# Design review: a minibinder for the Streptomyces Rieske (2Fe-2S) protein

The target is the Rieske (2Fe-2S) protein from Streptomyces, shown here as a sequence that may be one domain of it. Proteins of this family hold an iron-sulfur cluster with two cysteines and two histidines.

Target sequence: MLCGAALVSAGAVGLTATACGEGGSQPAEAVGEPVQLGPAEEVPVGGAQLYRDEKVLVCRPEAGEYRAFSAVCPHAGCVLSGIRDDVAVCSCHGSTFEPATGEVLRGPAEEPLTPLELEIDAGDGVMVARPQA

The binder is a 93-residue minibinder, which began as follows.

Starting binder sequence: QLEYEDYKNVEFDEEEKEILEKAREVHKRMVERNFKEFGIEPQEDDYEQYENPGLQLLFRFFVYNYKHNKEKLDEYYKGGGYSDLFEEILKEL

The predicted pose of the binder on its target:
Amino acid sequence: MLCGAALVSAGAVGLTATACGEGGSQPAEAVGEPVQLGPAEEVPVGGAQLYRDEKVLVCRPEAGEYRAFSAVCPHAGCVLSGIRDDVAVCSCHGSTFEPATGEVLRGPAEEPLTPLELEIDAGDGVMVARPQA
Amino acid sequence: QLEYEDYKNVEFDEEEKEILEKAREVHKRMVERNFKEFGIEPQEDDYEQYENPGLQLLFRFFVYNYKHNKEKLDEYYKGGGYSDLFEEILKEL
């Protein structure tokens, strides 16, 4: 255990060294700037769509409801590999996630996918994902 | 002691380079097993992301501390997330 405080010392976040995703490169961080995706209607109702280049996972539980999450796996910063049987999967180390909530279904990841804000332009119906405030 | 971001600048000797190559090889096999298990065909850019800078930095962190500061590696290892990967790498060293 050792803990908490010393382990959580200023470098504790650095000790998590999940900072592997903080290497300063493109996939190290979740979406940091607003990013344009595709038309909202292309996301299947009752399903999800993975935007790997944009690093965003969009889930559409019902026709008028959308949820967005970073597709950057919190374990080591890999981008999710796909959606299989309604489960979002990361092939780097085998983590899997629930697309509707971002929760971990199978480790080694221990934290959920980071939620994003999703806006749909009223004019053209195109989604834009951005970090939550 | 080195800060985590400094591991990208560490020069490795011949033995350390061999360990680094082994770590990458073990990780690639793990990734291939996971794609097979999930039933997802890897695409060309999937191979590019497995060389991402964060993973490269992680491998360099492992190699340096395996050789020079095993206590730090043990603390990191006990802290979670990478134990399966590190265990597989250690079995081949």
């Amino acid at each position: 255990m050792l803990c908490g405080a010393a382990l959580v010392s200023a470098g504790a976040v650095g000790l998590t060294a999940t900072a592997c995703g903080e290497g300063g490169s493109q996939p190290a961080e979740a979406v940091g700037e607003p990013v344009q995706l595709g038309p909202a209607e292309e996301v299947p109702v009752g399903g999800a769509q993975l935007y790997r280049d944009e690093k965003v996972l969009v889930c559409r539980p019902e026709a008028g409801e959308y949820r967005a999450f970073s597709a950057v796996c919190p374990h080591a910063g890999c981008v999710l590999s796909g959606i299989r049987d309604d489960v979002a999967v990361c092939s780097c180390h085998g983590s899997t996630f629930e697309p509707a909530t971002g929760e971990v279904l199978r480790g080694p990841a221990e934290e959920p996918l980071t939620p994003l804000e999703l806006e749909i332009d009223a004019g053209d119906g195109v989604m834009v994902a951005r970090p939550q405030a | 002691q080195l800060e985590y971001e400094d591991y990208k600048n560490v020069e490795f000797d011949e033995e350390e380079k061999e360990i680094l190559e082994k770590a990458r090889e073990v990780h690639k096999r793990m990734v291939e097993r996971n794609f097979k298990e999930f039933g997802i065909e890897p695409q060309e850019d999937d191979y590019e992301q497995y060389e991402n800078p964060g993973l490269q930095l992680l491998f360099r962190f492992f190699v340096y501390n395996y050789k020079h500061n095993k206590e730090k590696l043990d603390e990191y290892y006990k802290g979670g997330g990478y134990s399966d990967l590190f265990e597989e790498i250690l079995k081949e060293l």

The site posed a mixed chemical problem. Target strands offered small residues (S81, G82, G94) beside nonpolar V87 and V89, while R52, R84 and R106 brought positive charge. Nearby loops added H75, H93 and exposed backbone around C78, V79 and C92. A binder therefore had to cover nonpolar patches, answer the arginines and satisfy polar groups, all on one surface.

The starting binder laid helix 1 across the strands. Its F38 packed on V89, S91, G94, T96 and R106 of the target, and its E37 formed a salt bridge with R106. Binder D45 and D46, on helix 2, paired with R52, and binder G81 and Y82 met H75 from a loop.

Every structure and every binding effect described here was computed, not measured, and any of them may be mistaken. Each variant was compared with the parent sequence, meaning the best design up to that point.

## 1. F38->T and G81->Y

The binder with F38->T and G81->Y was predicted to bind the target less avidly than the parent sequence, which stayed in place. F38, on helix 1, had covered V89, S91, G94, T96 and R106, while its backbone hydrogen-bonded to R84. G81, in a loop, had made a backbone hydrogen bond to H75. The variant's complex could not be modelled with confidence, so its new contacts are unknown. Threonine is much smaller than phenylalanine and has no ring, which probably left the nonpolar patch poorly covered, though G81->Y may have contributed.

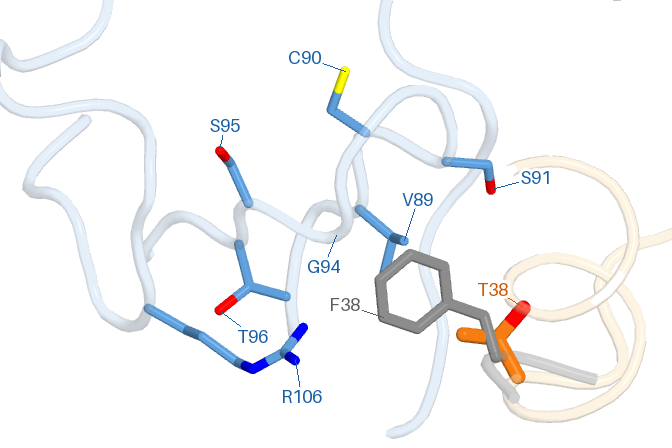
Binder edit F38->T beside target residues V89, S91, T96 and R106, with the old side chain in gray, the new one in orange and the target in blue. These views use one predicted model apiece and draw its polar contacts as dashes; only those that persist from model to model count as bonds in the text.

## 2. N34->A, I40->K, L58->M and Y82->I

Taken together, N34->A, I40->K, L58->M and Y82->I may well give a variant that binds the target less tightly than the parent sequence, so none was kept. N34 had hydrogen-bonded to the backbone of S91, I40 had packed on S81, G82 and R84, and Y82 had met H75 and A76. L58 had no steady contact. No reliable structure emerged for the variant. One likely problem was lysine's positive charge placed near target R84, but four simultaneous edits prevent any firm assignment.

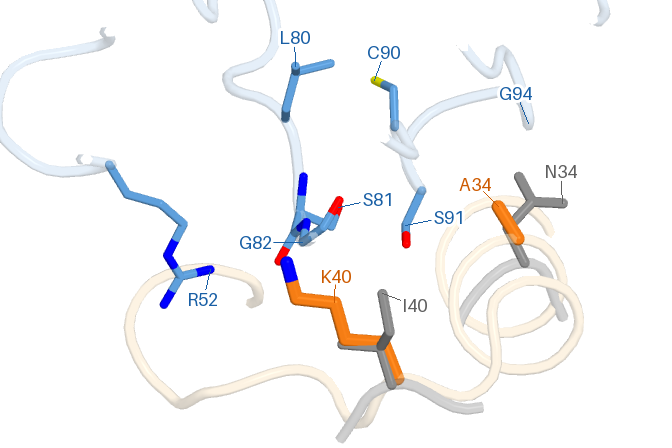
Binder edits I40->K and N34->A, with the variant laid onto the earlier design's pose, near target residues S81, G82 and S91.

## 3. L85->R

L85->R left the binder's predicted hold on the target about as it was, and the parent sequence was retained. L85, on helix 5, had only grazed H93. The new arginine sat near target R106, a pairing of like charges. The binder also shifted: L58 now packed on H93 and Y77 on P108, while H27 lost its hydrogen bond to the backbone of C92, and M30 and Y82 lost their histidine packing. These gains and losses may roughly have cancelled.

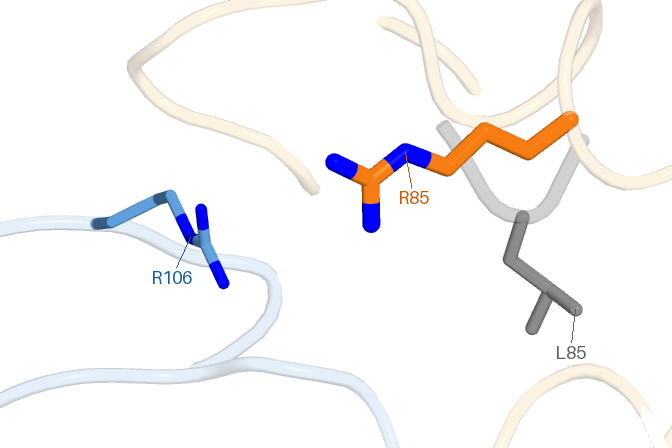
Binder edit L85->R near target residue R106, with the old binder laid onto the new pose.

## 4. F38->M and L85->V

The variant with F38->M and L85->V should bind the target far less tightly than the parent sequence, by prediction, and it was dropped. F38 had been the broad nonpolar contact over V89, S91, G94, T96 and R106; L85 had made only marginal contact with H93. The model gave no dependable placement for the new side chains. Methionine is nonpolar but not aromatic, so loss of the ring is a plausible cause, although L85->V was not tested separately.

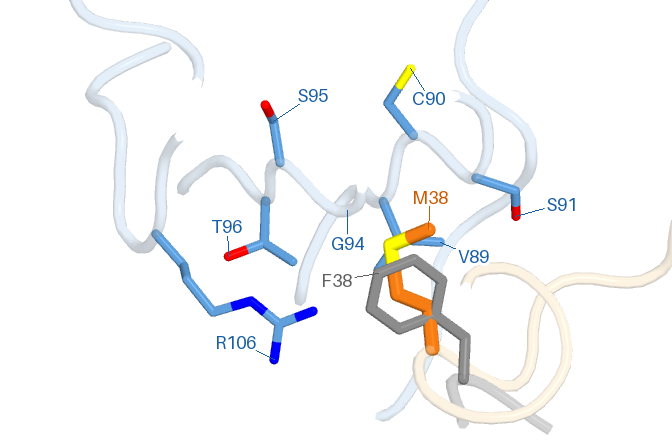
Binder edit F38->M, with the variant laid onto the earlier design's pose, near target residues V89, T96 and R106.

## 5. Y4->F, M30->F, N34->Q and L55->I

The binder with Y4->F, M30->F, N34->Q and L55->I was predicted to bind the target about as avidly as the parent sequence, and the edits were not carried forward. F30 still packed on H93, as M30 had. Q34 still packed on S91 but lost N34's hydrogen bond to its backbone. I55 packed on C78, C92 and H93, where L55 had made only slight contact. Residue 4 touched nothing steadily in either version. The binder shifted, and H27 lost both its hydrogen bond to H93 and its packing there. The improved contact at residue 55 may have offset those losses.

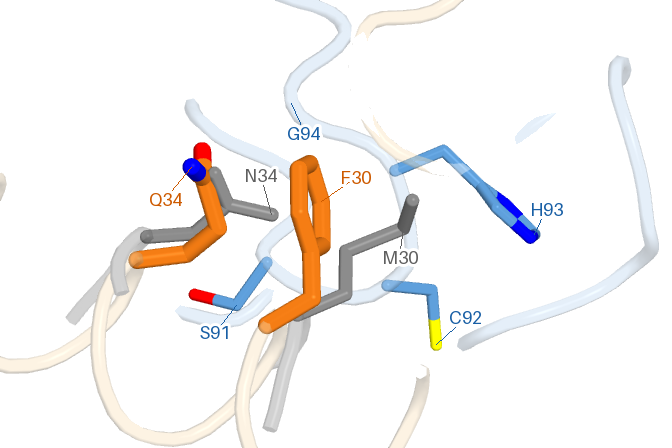
Binder edits N34->Q and M30->F near target residues S91, C92 and H93.

## 6. G39->L

Taken alone, the G39->L variant may well bind the target less tightly than the parent sequence, which was kept. G39 sat in the loop just after helix 1 and only brushed target R84. Leucine's position at the interface could not be predicted confidently. Glycine has no side chain, so the likeliest explanation is that leucine's added bulk did not fit this close to the target or disturbed the loop.

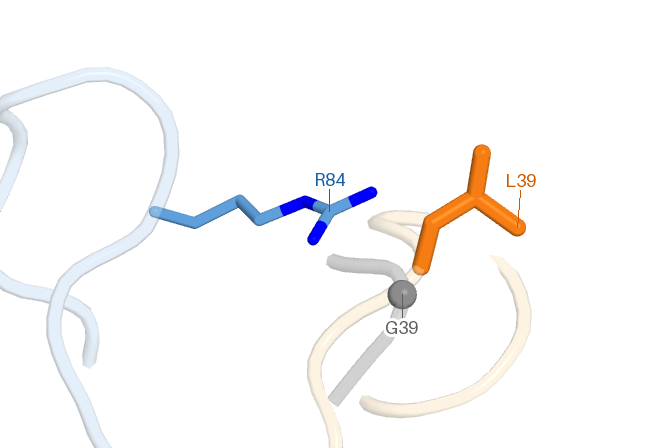
Binder edit G39->L, with the variant laid onto the earlier design's pose, near target residue R84.

## 7. M30->E and N34->S

M30->E and N34->S together left the binder's predicted hold on the target looser than that of the parent sequence, and neither was adopted. M30 had packed on H93, while N34 had packed on S91 and hydrogen-bonded to its backbone. The predicted complex was too uncertain to show what replaced those contacts. Serine is shorter than asparagine and may not have reached S91 as well, but the simultaneous change at M30 leaves the cause unresolved.

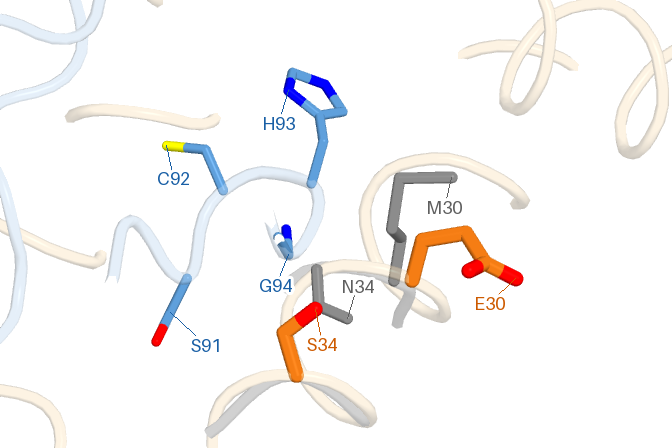
Binder edits N34->S and M30->E near target residues S91, C92 and H93.

## 8. F35->L and Y82->W

The variant with F35->L and Y82->W should bind the target more tightly than the parent sequence, according to the prediction, and both edits were carried forward. F35 had packed on S81 and S91; L35 kept only S91. W82 lost Y82's contacts with H75 and A76, and H27 lost its hydrogen bonds to C92's backbone and to H93. In return, I40 packed on V89 and D46 hydrogen-bonded to S81. The contact changes do not clearly explain the gain, nor do they show which edit supplied it.

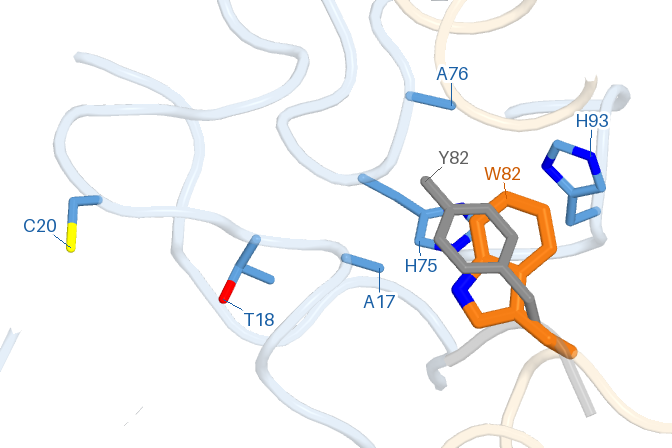
Binder edit Y82->W near target residues H75, A76 and H93.

## 9. F38->I

The binder with F38->I was predicted to bind the target far less avidly than the parent sequence, so F38 remained. In this parent, F38 packed on V89, T96 and R106. Isoleucine received no trustworthy placement. It is nonpolar but smaller than phenylalanine and lacks a ring, suggesting that greasiness alone was not enough here. Because this was the only edit, the predicted loss belongs to it.

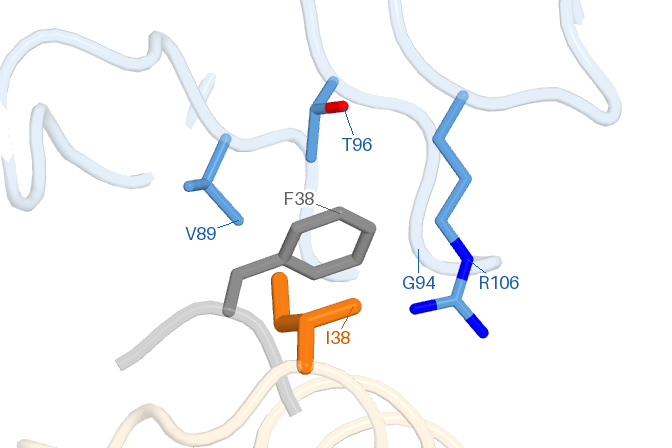
Binder edit F38->I near target residues V89, G94, T96 and R106.

## 10. L58->E

Taken alone, the L58->E variant may well bind the target far more tightly than the parent sequence, and E58 was carried forward. L58, on helix 3, had made no steady contact with the target. E58 formed a hydrogen bond to H93, and the binder shifted in its predicted pose. The likely benefit was a polar partner for the histidine, in place of a leucine that had contributed little directly.

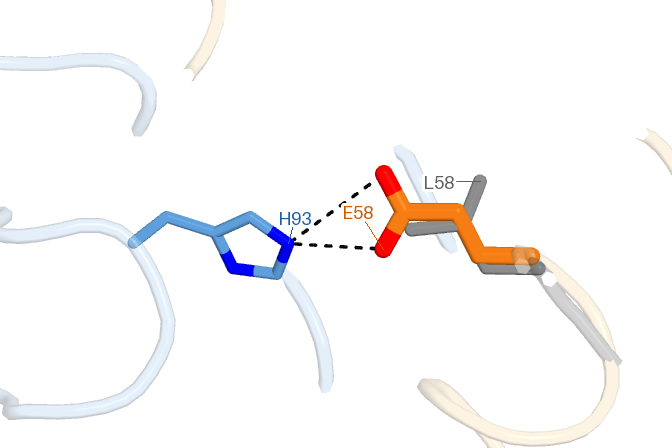
Binder edit L58->E near target residue H93, with the old binder laid onto the new pose.

## 11. F38->L and S83->T

F38->L with S83->T left the binder's predicted hold on the target looser than before, and the parent sequence stood. F38 had packed on V87, V89, T96 and R106; L38 packed only on V89 and lost the backbone hydrogen bond to R84. Binder E37 also lost its salt bridge with R106. T83 did gain packing on H93, where S83 had barely reached. Leucine's smaller, non-aromatic side chain probably covered too little of the patch, though the two edits were not separated.

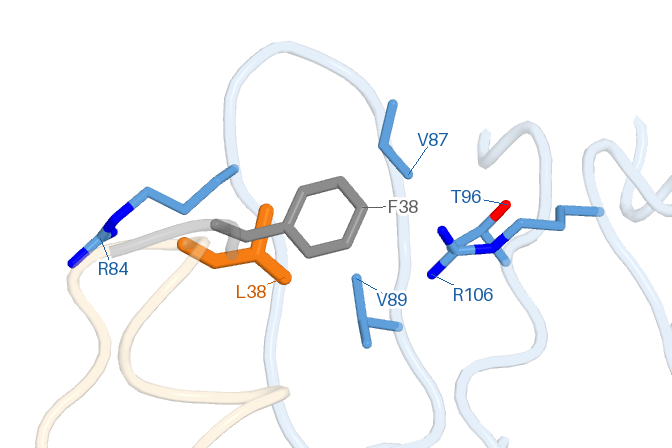
Binder edit F38->L near target residues R84, V87, V89, T96 and R106.

## 12. F38->D

The F38->D variant should bind the target far less tightly than the parent sequence, by prediction, and it was rejected. D38 made a salt bridge with R106 but kept packing only on V89, losing V87 and T96. The backbone hydrogen bond to R84 disappeared, as did E37's salt bridge with R106. Nearby, N34 lost G94 and L35 lost S81. A new charge pair evidently did not make up for the missing aromatic surface, at least in the model.

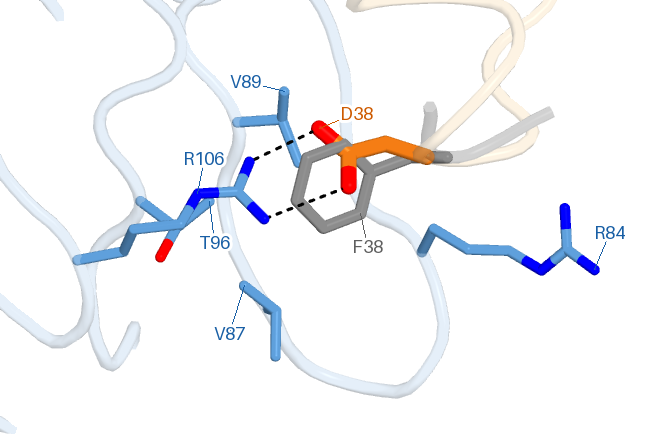
Binder edit F38->D near target residues R84, V87, V89, T96 and R106.

## 13. G54->I

The binder with G54->I was predicted to bind the target about as avidly as the parent sequence, which was left unchanged. G54, on helix 3, had barely met A76; I54 packed on it. Elsewhere, F38 gained packing on R84, N52 hydrogen-bonded to the backbone of A76, and L85 packed on H93. The contacts do not explain why these additions brought no predicted improvement.

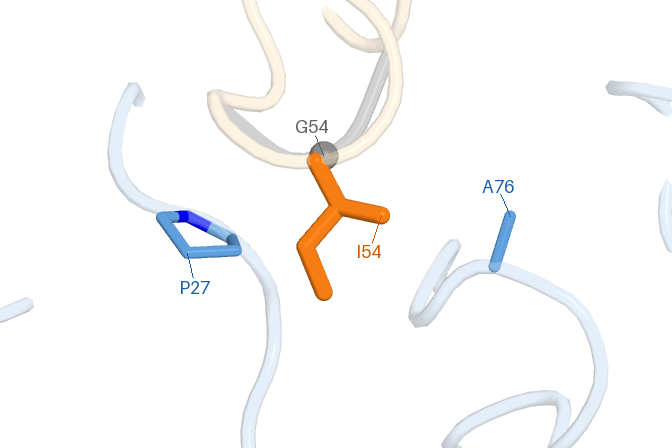
Binder edit G54->I near target residues P27 and A76, with the old binder laid onto the new pose.

## 14. F38->Y, L55->M, L57->R and Y76->F

Taken together, F38->Y, L55->M, L57->R and Y76->F may well give a variant that binds the target more tightly than the parent sequence, and all four were carried forward. Y38 kept the backbone hydrogen bond to R84 and the packing on V87, V89 and T96, while exchanging packing on R106 for a hydrogen bond. M55 packed on C78, C92 and H93, where L55 had made weak contact. Residues 57 and 76 had no steady target contact before or after. Tyrosine probably suited the site by keeping the ring and adding a polar group, but the gain cannot be assigned to one edit.

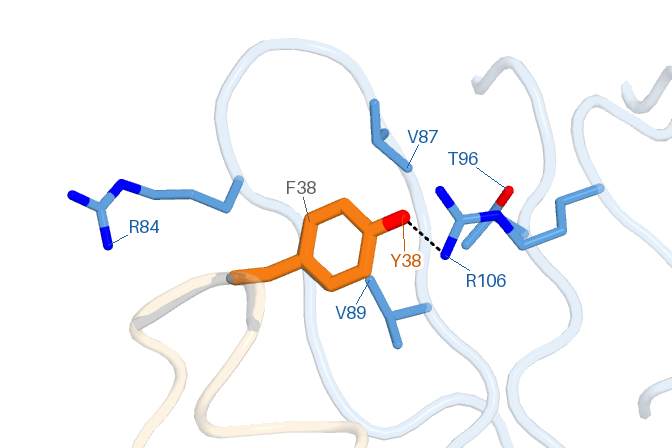
Binder edit F38->Y near target residues R84, V87, V89, T96 and R106.

## 15. L35->F

L35->F left the binder's predicted hold on the target much looser than that of the parent sequence, so L35 stayed. Both side chains packed on S81 and S91. With F35, however, N34 lost packing on G94 and Y38 lost V87, while Q49 gained packing on V79. The larger phenylalanine may have crowded its neighbors on helix 1, despite keeping its own contacts.

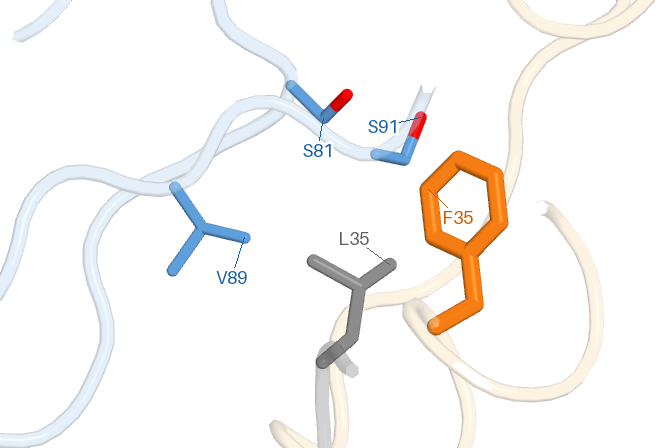
Binder edit L35->F near target residues S81, V89 and S91.

## 16. M55->I and F76->Y

The variant with M55->I and F76->Y should bind the target less tightly than the parent sequence, by prediction, and neither edit was kept. I55 retained packing on C78 and C92 but lost H93. H27 lost its hydrogen bond to C92's backbone and its packing on C92. Residue 76 had no steady contact in either form. The reduced contact around C92 and H93 fits the weaker prediction, but the paired edits cannot be separated.

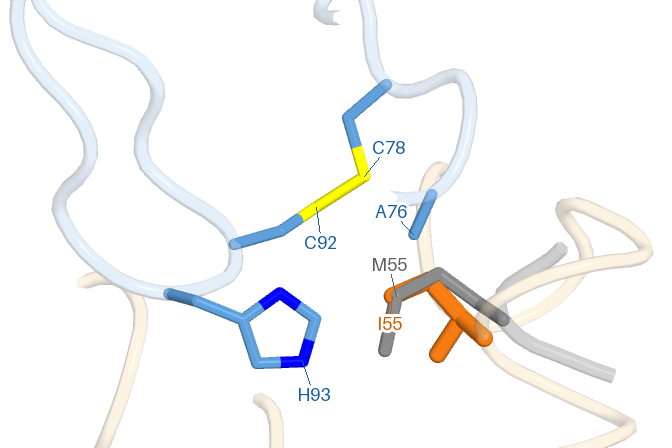
Binder edit M55->I near target residues C78, C92 and H93.

## 17. D46->E

The binder with D46->E was predicted to bind the target about as avidly as the parent sequence, and D46 was retained. Both acids formed a salt bridge with R52 and a hydrogen bond to S81; E46 added one to S91. Preserving the negative charge probably preserved the main interaction, with the extra hydrogen bond bringing no clear predicted benefit.

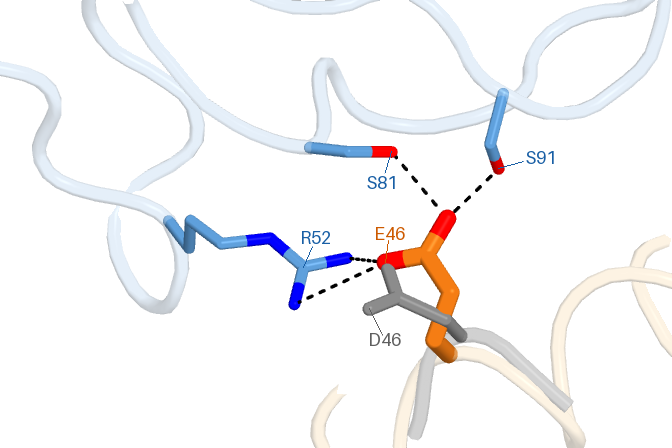
Binder edit D46->E near target residues R52, S81 and S91, with the old binder laid onto the new pose.

## 18. V31->F, Q43->Y, Q49->E and L85->Y

Taken together, V31->F, Q43->Y, Q49->E and L85->Y may well give a variant that binds the target far less tightly than the parent sequence, which remained in place. F31 added C92 to V31's packing on S91, and Y43 still packed on R52. But E49 lost Q49's packing on C78 and C92 and its hydrogen bond to V79's backbone, while Y85 lost L85's packing on H93. N34, L35 and Y38 also lost contacts with G94, S81 and V87. This broad loss of contact probably outweighed the gain at residue 31, with no single edit identifiable as the cause.

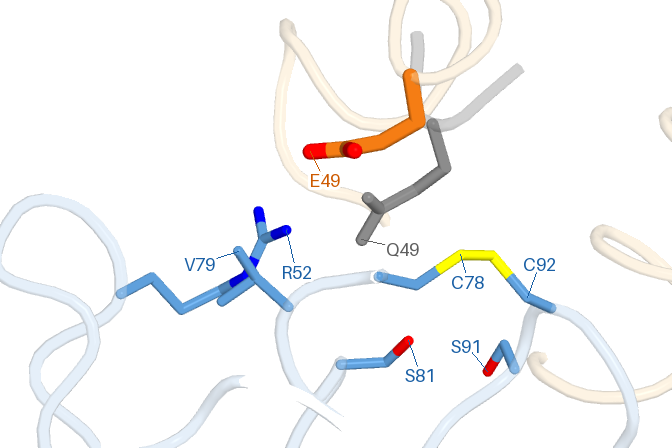
Binder edit Q49->E near target residues R52, C78, V79 and C92.

## The resulting design and what the site favors

The best design overall was the parent sequence established by variant 14. It combined F35->L, F38->Y, L55->M, L57->R, L58->E, Y76->F and Y82->W, and was predicted to bind far better than the starting binder.

Final binder sequence: QLEYEDYKNVEFDEEEKEILEKAREVHKRMVERNLKEYGIEPQEDDYEQYENPGMQREFRFFVYNYKHNKEKLDEFYKGGGWSDLFEEILKEL

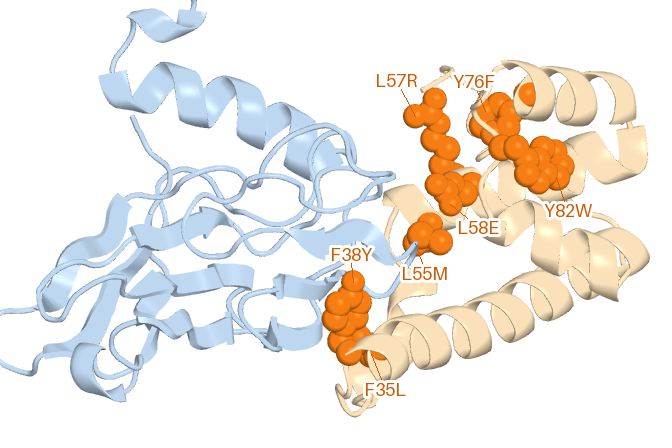
The whole final complex, with the target in pale blue, the binder in pale orange and the side chains that differ from the start as orange spheres.

The predictions favor an aromatic residue at binder position 38, over target V87, V89 and T96. Phenylalanine served well, and tyrosine could also hydrogen-bond to R106. Isoleucine and aspartate each lost heavily alone; threonine, methionine and leucine lost in combinations. Position 35 favored leucine over phenylalanine in the later design.

Near H93, glutamate at position 58 had the clearest support, because it was tested alone. Methionine at 55 fit the best design, while the evidence on isoleucine there was mixed. Acids at 45 and 46 suited R52, and E37 suited R106.

The predictions also favor keeping G39. An amide at 34 looks prudent, as does a nonpolar residue at 40 near R84, but the losing edits at both positions came in combinations. Q49 likewise merits caution before replacement. Above all, avoid giving up the aromatic surface at 38 for a new charge, or judging an edit by its added contacts alone.